The target is a MarR-type helix-turn-helix domain protein from Bdellovibrio. Its site is mostly helical, with loop residues at the edges, and mixes polar groups with aromatic and aliphatic surfaces.

Target sequence: MSNEIPESLRLFLRRNINSVSLLDVLFLLKRGAPQTWSPEELSVEMRTNKSYAASQLAELQALNLIHLDGTKYIYDPSPQDREMIEALESLYNSRRSTVINFIYSQPIDSIRDFADAFKIKKD

Starting nanobody: QVQLVESGGGLVQAGGSLRLSCTASGRGFIIADMAWFRQAPGKEREFLATVLGFGGNTYYMDSVKGRFTISRDKGKNTVYLQMDSLKPEDTAVYYCTAYDPSGGGKYYWGQGTQVTVSS

Computed backbone of the complex, before any changes:
Amino acid sequence: MSNEIPESLRLFLRRNINSVSLLDVLFLLKRGAPQTWSPEELSVEMRTNKSYAASQLAELQALNLIHLDGTKYIYDPSPQDREMIEALESLYNSRRSTVINFIYSQPIDSIRDFADAFKIKKD
Amino acid sequence: QVQLVESGGGLVQAGGSLRLSCTASGRGFIIADMAWFRQAPGKEREFLATVLGFGGNTYYMDSVKGRFTISRDKGKNTVYLQMDSLKPEDTAVYYCTAYDPSGGGKYYWGQGTQVTVSS
Repeated sequence: MSNEIPESLRLFLRRNINSVSLLDVLFLLKRGAPQTWSPEELSVEMRTNKSYAASQLAELQALNLIHLDGTKYIYDPSPQDREMIEALESLYNSRRSTVINFIYSQPIDSIRDFADAFKIKKD
Repeated sequence: QVQLVESGGGLVQAGGSLRLSCTASGRGFIIADMAWFRQAPGKEREFLATVLGFGGNTYYMDSVKGRFTISRDKGKNTVYLQMDSLKPEDTAVYYCTAYDPSGGGKYYWGQGTQVTVSS
């Protein structure tokens, strides 16, 4: 069978998304834009503890997909990443199990370590 | 380190039910997402169901939706897979996996438990 996920989206997932929970947070922030989120607000909305919510927001910030606007976070990827996230949300809604299987099956550490070593810049 | 141990596998007739469990143990870990996979002989490992660290949200592969139910205990270190209306094609080794988001994230995998569905 051919791959059901376009290569550009596979690379985006490998580089940025290491868990289904992180992806769900990303899409929540995207759908709510330009709403800002504190860890407490996110923890209430997603019914989890504040510490875990804070860790997910910190992760998305480190990936340059959200940024601090004062003391809260706002969805603000680069134009290129924004296009990828739009396409990914469409695929996630239409072929969810395929995307989830990809996330669980990918070799996360090697891709993240490579990206960190080169300090990938947003622009 | 985290160790995952699956149990509850066995032989069952078609139409029957089994409940698998998977318990995470160890020190210094946080378990967020948990999932069940299976692998039949000669086939690729296949995602079945996941329960997330956020709100207990669940997602299922379409072929098992309505027959399989993933759930998680109050302590959040044990996940279950209730399998109803079993078919011979559900015969496989069933694996659980768990995601620890701390330290940049890490997936743990169990050794698997055999499920055999006879016709």

Structures and outcomes here all come from computation, and nothing is measured experimentally. Numbering runs sequentially along each chain, without an antibody scheme. Mutations are always in the nanobody, and the residues they contact belong to the target. Each trial is compared with the baseline, the best design so far.

Trial 1 makes S102A and Y107N in CDR3. S102 has no steady contact, while Y107 hydrogen-bonds to the N18 backbone and rests against target Y104. The result is a predicted loss. A102 adds no contact and N107 only grazes Y104, so giving up the tyrosine's interactions without compensation may be the cost.

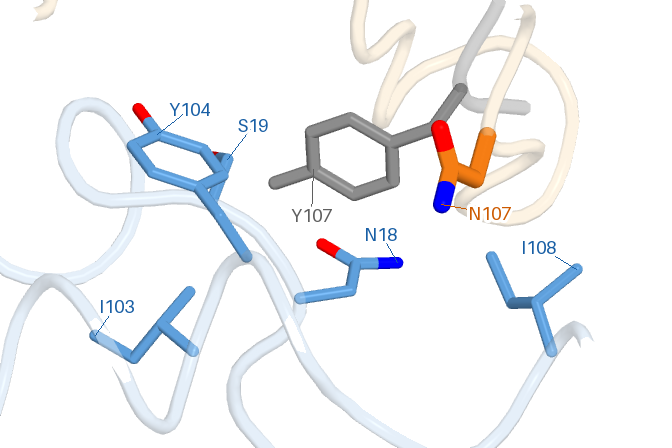
Y107N near target N18 and Y104, with the old side chain gray, the new one orange and target residues blue. Dashes in these pictures mark polar contacts in a single prediction; some don't hold up in repeat predictions, and the text doesn't count them.

Trial 2 pairs Y99F with Y107V, replacing two tyrosines that hydrogen-bond to N18 and pack against S19 and Y104, respectively. A large predicted loss follows. F99 lies against N18 and S19, and V107 just brushes I108. Neither side chain can hydrogen-bond, which may suit this polar loop poorly, and nanobody A35 and T97 also lose contact with target Y104.

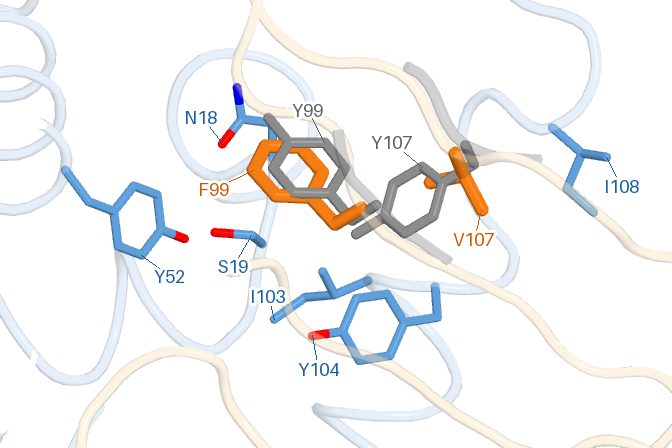
Y99F and Y107V near target N18, S19 and Y104.

Trial 3 tests G55N alone, at a CDR2 glycine whose backbone hydrogen-bonds to those of M46 and R47. It brings a predicted loss. N55 bonds to D24 instead, apparently a poor exchange for the backbone pairing.

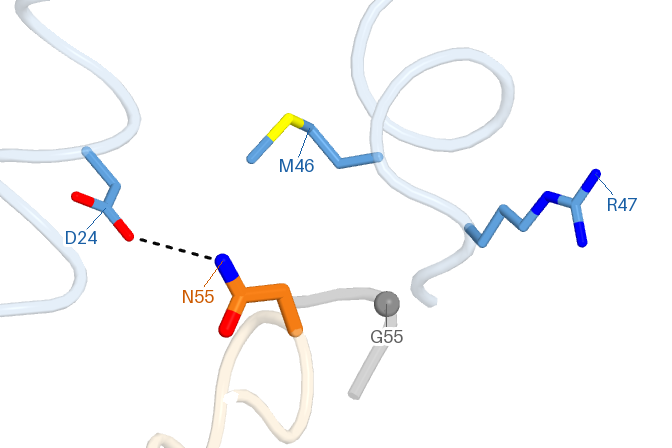
G55N with target D24, M46 and R47.

Trial 4 combines G53I, F54G and Y99V. G53 hardly touches the target, F54 nestles among S21, V25, M46, T48, Y52 and Q56, and Y99 contacts N18 and S19. Predicted binding is essentially unchanged. G54 gives up the ring's packing, but I53 meets Y52, V99 stays against S19, and nanobody Y107 gains a bond to the I103 backbone. These changes may roughly cancel, and the baseline stays.

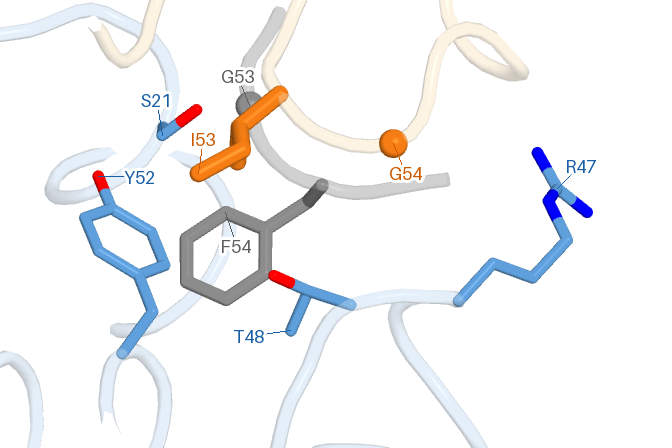
F54G and G53I near target S21, R47, T48 and Y52, with the old binder laid onto the new pose.

Trial 5 makes A35P, F54Y and Y107N. A35 in CDR1 and Y107 both lean on target Y104, Y107 also bonds to N18, and F54 occupies the patch around M46. This yields a predicted gain, and all three mutations carry forward. In a shifted pose, P35 keeps the Y104 contact, N107 has no steady partner, and Y54 packs against S21, M46 and T48 while hydrogen-bonding to D24. Nanobody D33 also gains a bond to Y104. A hydroxyl plausibly suits the acidic D24, though no single mutation can take the credit.

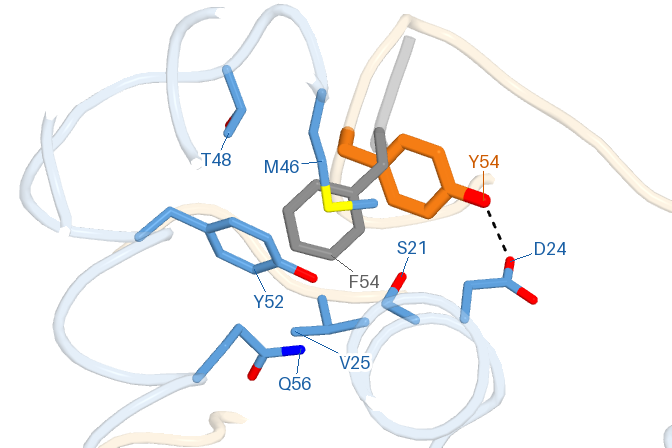
F54Y among target S21, D24, M46, T48 and Y52.

Trial 6 introduces G53Q, Y99E and S102G. In the new baseline, G53 bonds to S21 through its backbone, Y99 rests on S19, and S102 has no steady contact. The predicted loss is large. Q53 and G102 only skim the target, and nanobody Y54 loses its D24 bond. E99 bonds to N18 but sits near target E59, where like charges probably repel.

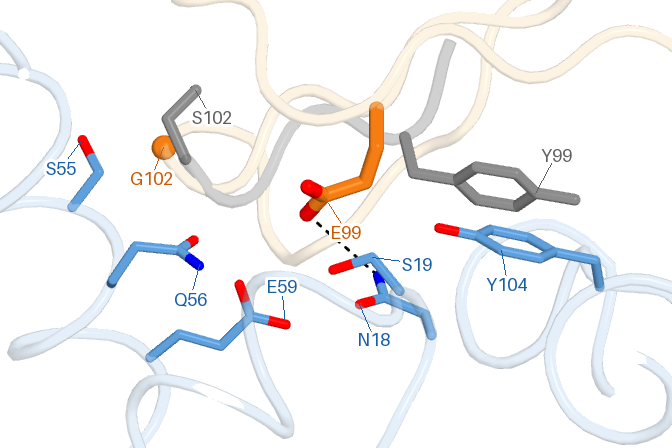
Y99E and S102G near target N18, S19, S55 and E59.

Trial 7 changes two of those positions differently, with G53W and Y99R replacing the residues that contact S21 and S19. A predicted gain puts both into the baseline. The pose shifts, and R99 lies along target Y104 and bonds to its backbone, a role suited to arginine's length and hydrogen-bond donors. Nanobody A32 and T50 gain bonds to S21 and Y104, while Y54 loses its bond to D24. W53 has no steady contact, so any contribution from it is probably indirect.

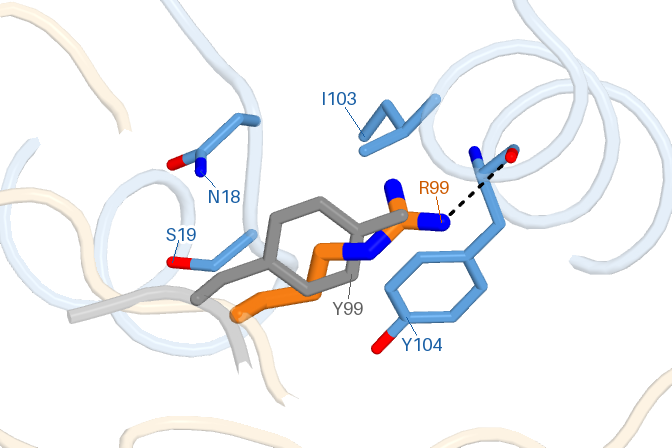
Y99R near target S19, I103 and Y104.

Trial 8 makes P35A, G105R and N107T. P35 packs against target Y104, G105 lightly touches N18, E59 and R112, and N107 now hydrogen-bonds to N18. Together they produce a large predicted loss. R105 forms a salt bridge with E59 and bonds to R15 and N18, but A35 and T107 largely disengage, and nanobody A32 and D33 lose contacts along S19 to S21. The new salt bridge seems unable to repay those losses.

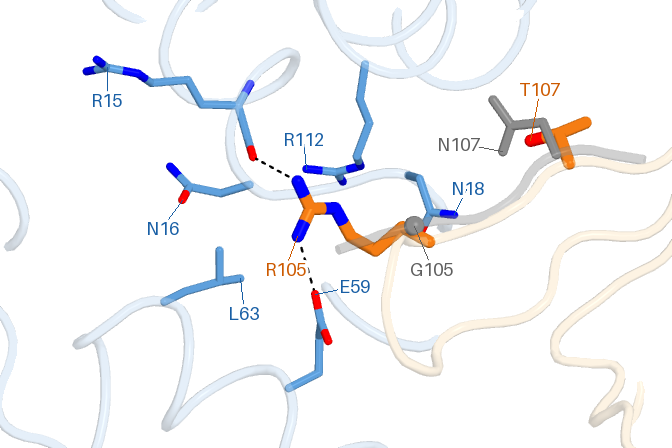
G105R and N107T near target R15, N16, N18 and E59.

Trial 9 pairs D33W with Y59M. D33 hydrogen-bonds to the V20 and S21 backbones and to the S21 and Y104 side chains, while Y59 in CDR2 lies against R96 and I100. The outcome is a large predicted loss, with no reliable pose to inspect. A bulky tryptophan is unlikely to reproduce the compact aspartate's bonds, though Y59M may also contribute.

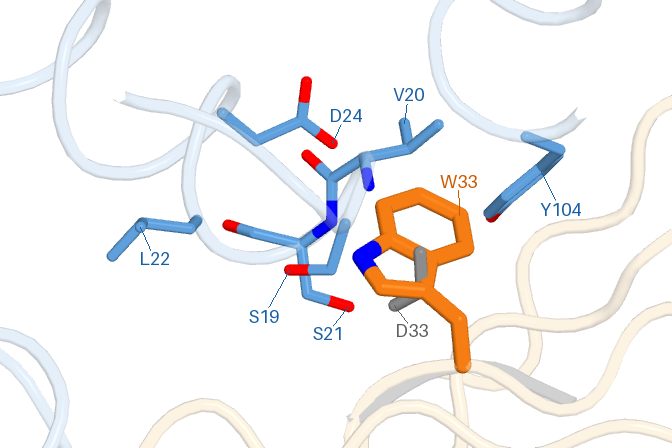
D33W near target V20, S21 and Y104, with the variant laid onto the earlier design's pose.

Trial 10 combines G55N with N107Y. G55 now only brushes R47, and N107 bonds to N18. Predicted binding suffers a large loss. N55 finds no steady partner, and although Y107 bonds to the N18 backbone, the pose shifts and nanobody A32 and D33 lose contacts along S19 to S21. That disturbance may explain the result.

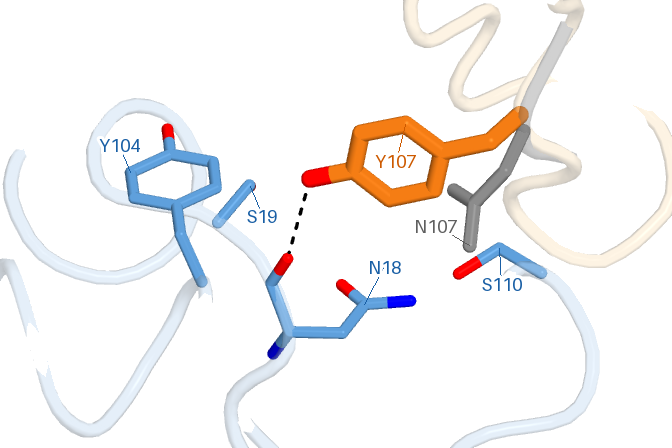
N107Y near target N18, S19 and Y104, with the old binder laid onto the new pose.

Trial 11 makes D33A, Y54R and Y59F. D33 holds its cluster of hydrogen bonds, Y54 packs against T48 and Y52, and Y59 against R96 and I100. A large predicted loss results, and the complex cannot be modelled with confidence. Alanine lacks the aspartate's hydrogen-bond acceptors, a plausible cause that cannot be separated from the two tyrosine replacements.

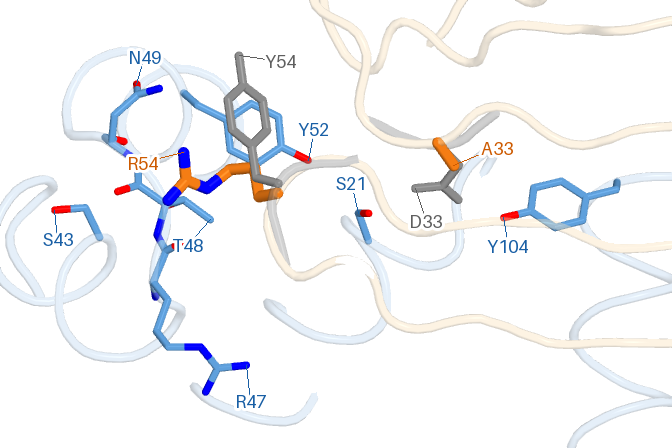
Y54R and D33A near target S21, T48, Y52 and Y104, with the variant laid onto the earlier design's pose.

Trial 12 tries A32Y, D33H and K106L. A32 bonds to S21 through its backbone and touches Y52, D33 grips V20, S21 and Y104, and the K106 backbone bonds to N18. This too is a large predicted loss without a dependable pose. Two adjacent rings may crowd the place where CDR1 approaches the target's backbone.

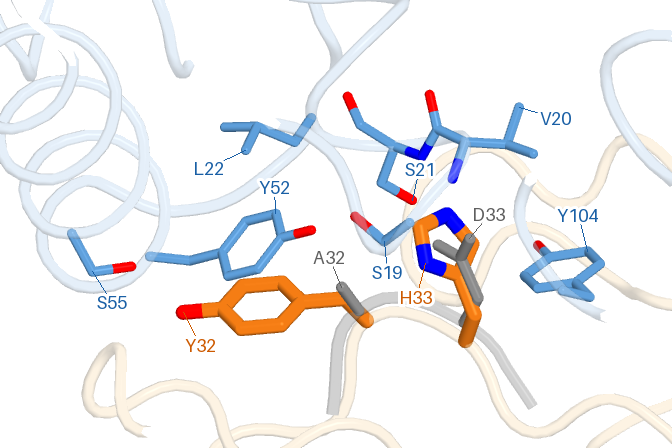
D33H and A32Y near target V20, S21 and Y52, with the variant laid onto the earlier design's pose.

Trial 13 makes R99N and G104H. R99 packs against and bonds to target Y104, while the backbone of nanobody G104 bonds to E59 and R112. The pair gives a predicted loss. H104 bonds to E59 but not R112, and N99 barely reaches N18 and S19. The pose shifts and nanobody D33 loses its bonds to the target's backbone, perhaps because the shorter asparagine no longer braces against Y104.

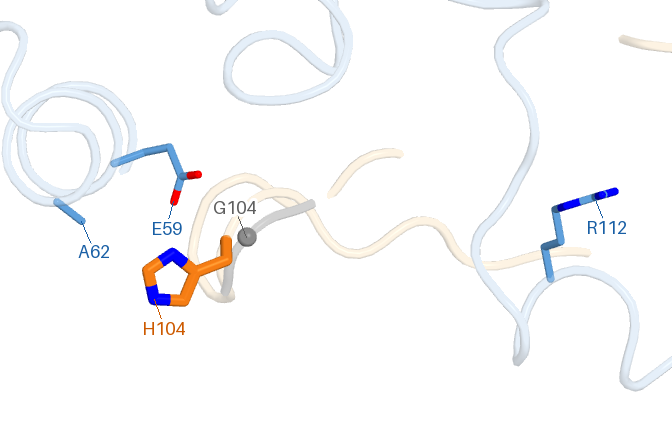
G104H with target E59, A62 and R112.

Trial 14 introduces G105D and K106D, where G105 grazes N18, E59 and R112, and the K106 backbone bonds to N18. The predicted loss is large. D105 lands near target E59, D106 has no steady contact, and nanobody D33 loses its bonds to the target's backbone as the pose shifts. As with Y99E, charge repulsion is a likely contributor.

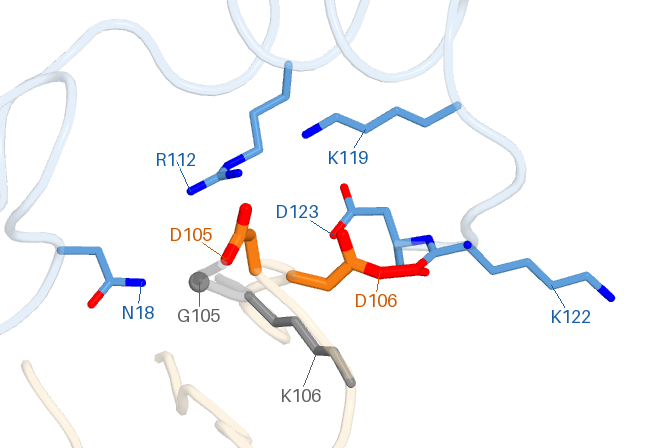
G105D and K106D with target N18, R112, K119, K122 and D123.

Trial 15 applies G55N alone to the current baseline, where G55 only brushes R47. It gives a predicted gain and is kept. N55 itself hardly touches D24, but neighboring Y54 recovers its D24 bond and its packing against S21 and M46, suggesting an indirect effect on the loop. Unlike in trial 3, there is no backbone pairing to sacrifice. The result also implicates N107Y, alone or in combination, in the loss of trial 10.

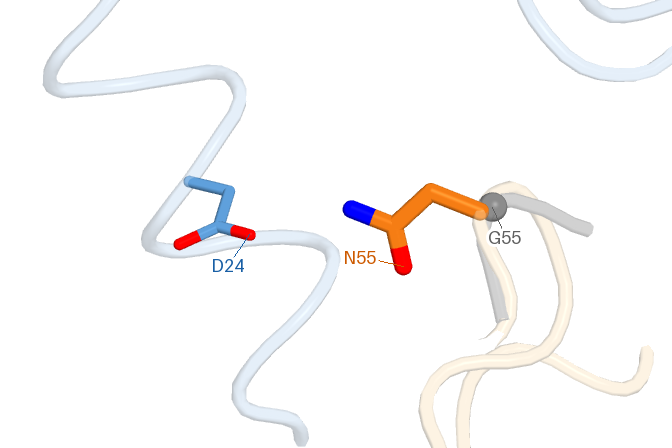
G55N beside target D24.

Trial 16 combines D33G, Y54H and Y59D. D33 bonds to V20, S21 and Y104, Y54 bonds to D24 and packs against S21, M46 and Y52, and Y59 rests on R96 and I100. A large predicted loss follows, with no trustworthy pose. Removing the aspartate and both tyrosines probably weakens several anchors at once.

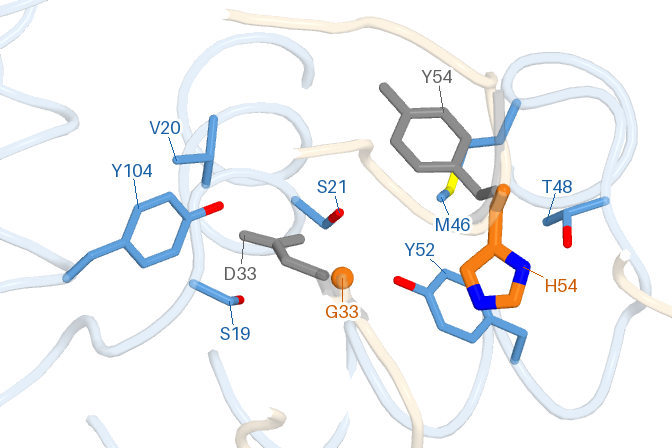
Y54H and D33G near target S21, M46, Y52 and Y104, with the variant laid onto the earlier design's pose.

The best design is the one from trial 15, carrying A35P, G53W, F54Y, G55N, Y99R and Y107N. It shows a large predicted gain over the start, and its interface is confidently modelled.

Final nanobody: QVQLVESGGGLVQAGGSLRLSCTASGRGFIIADMPWFRQAPGKEREFLATVLWYNGNTYYMDSVKGRFTISRDKGKNTVYLQMDSLKPEDTAVYYCTARDPSGGGKNYWGQGTQVTVSS

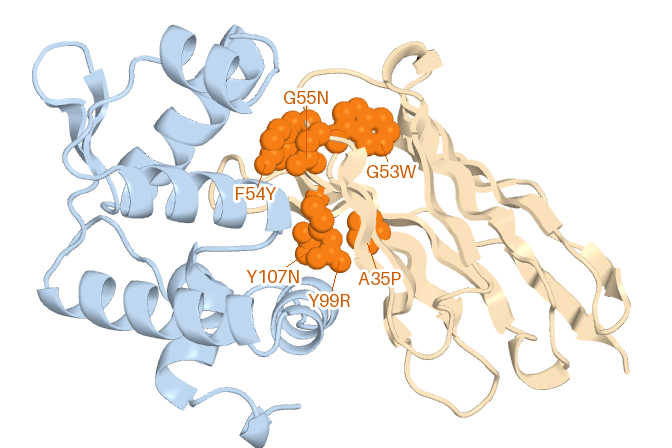
The final complex, with the target pale blue, the nanobody pale orange and side chains that differ from the start as orange spheres.

The predictions favor a binder that surrounds target Y104, here with P35, F37, F47, T50 and the long R99. They favor a compact hydrogen-bond acceptor at nanobody position 33, facing target V20, S21 and Y104. Every variant replacing D33 lacks a reliable pose, although each also carries other mutations.

In CDR2, the favored residues are Y54, which combines packing against M46 with a bond to D24, N55 once the backbone pairing with M46 and R47 is gone, and Y59 against R96 and I100. In CDR3, they are a small polar N107 facing target N18, and glycines at 103 and 104 whose backbones reach target E59. The predictions disfavor acidic side chains near E59, bulky replacements at nanobody positions 32 and 33, and new contacts that come at the expense of CDR1's hold on target S19 to S21.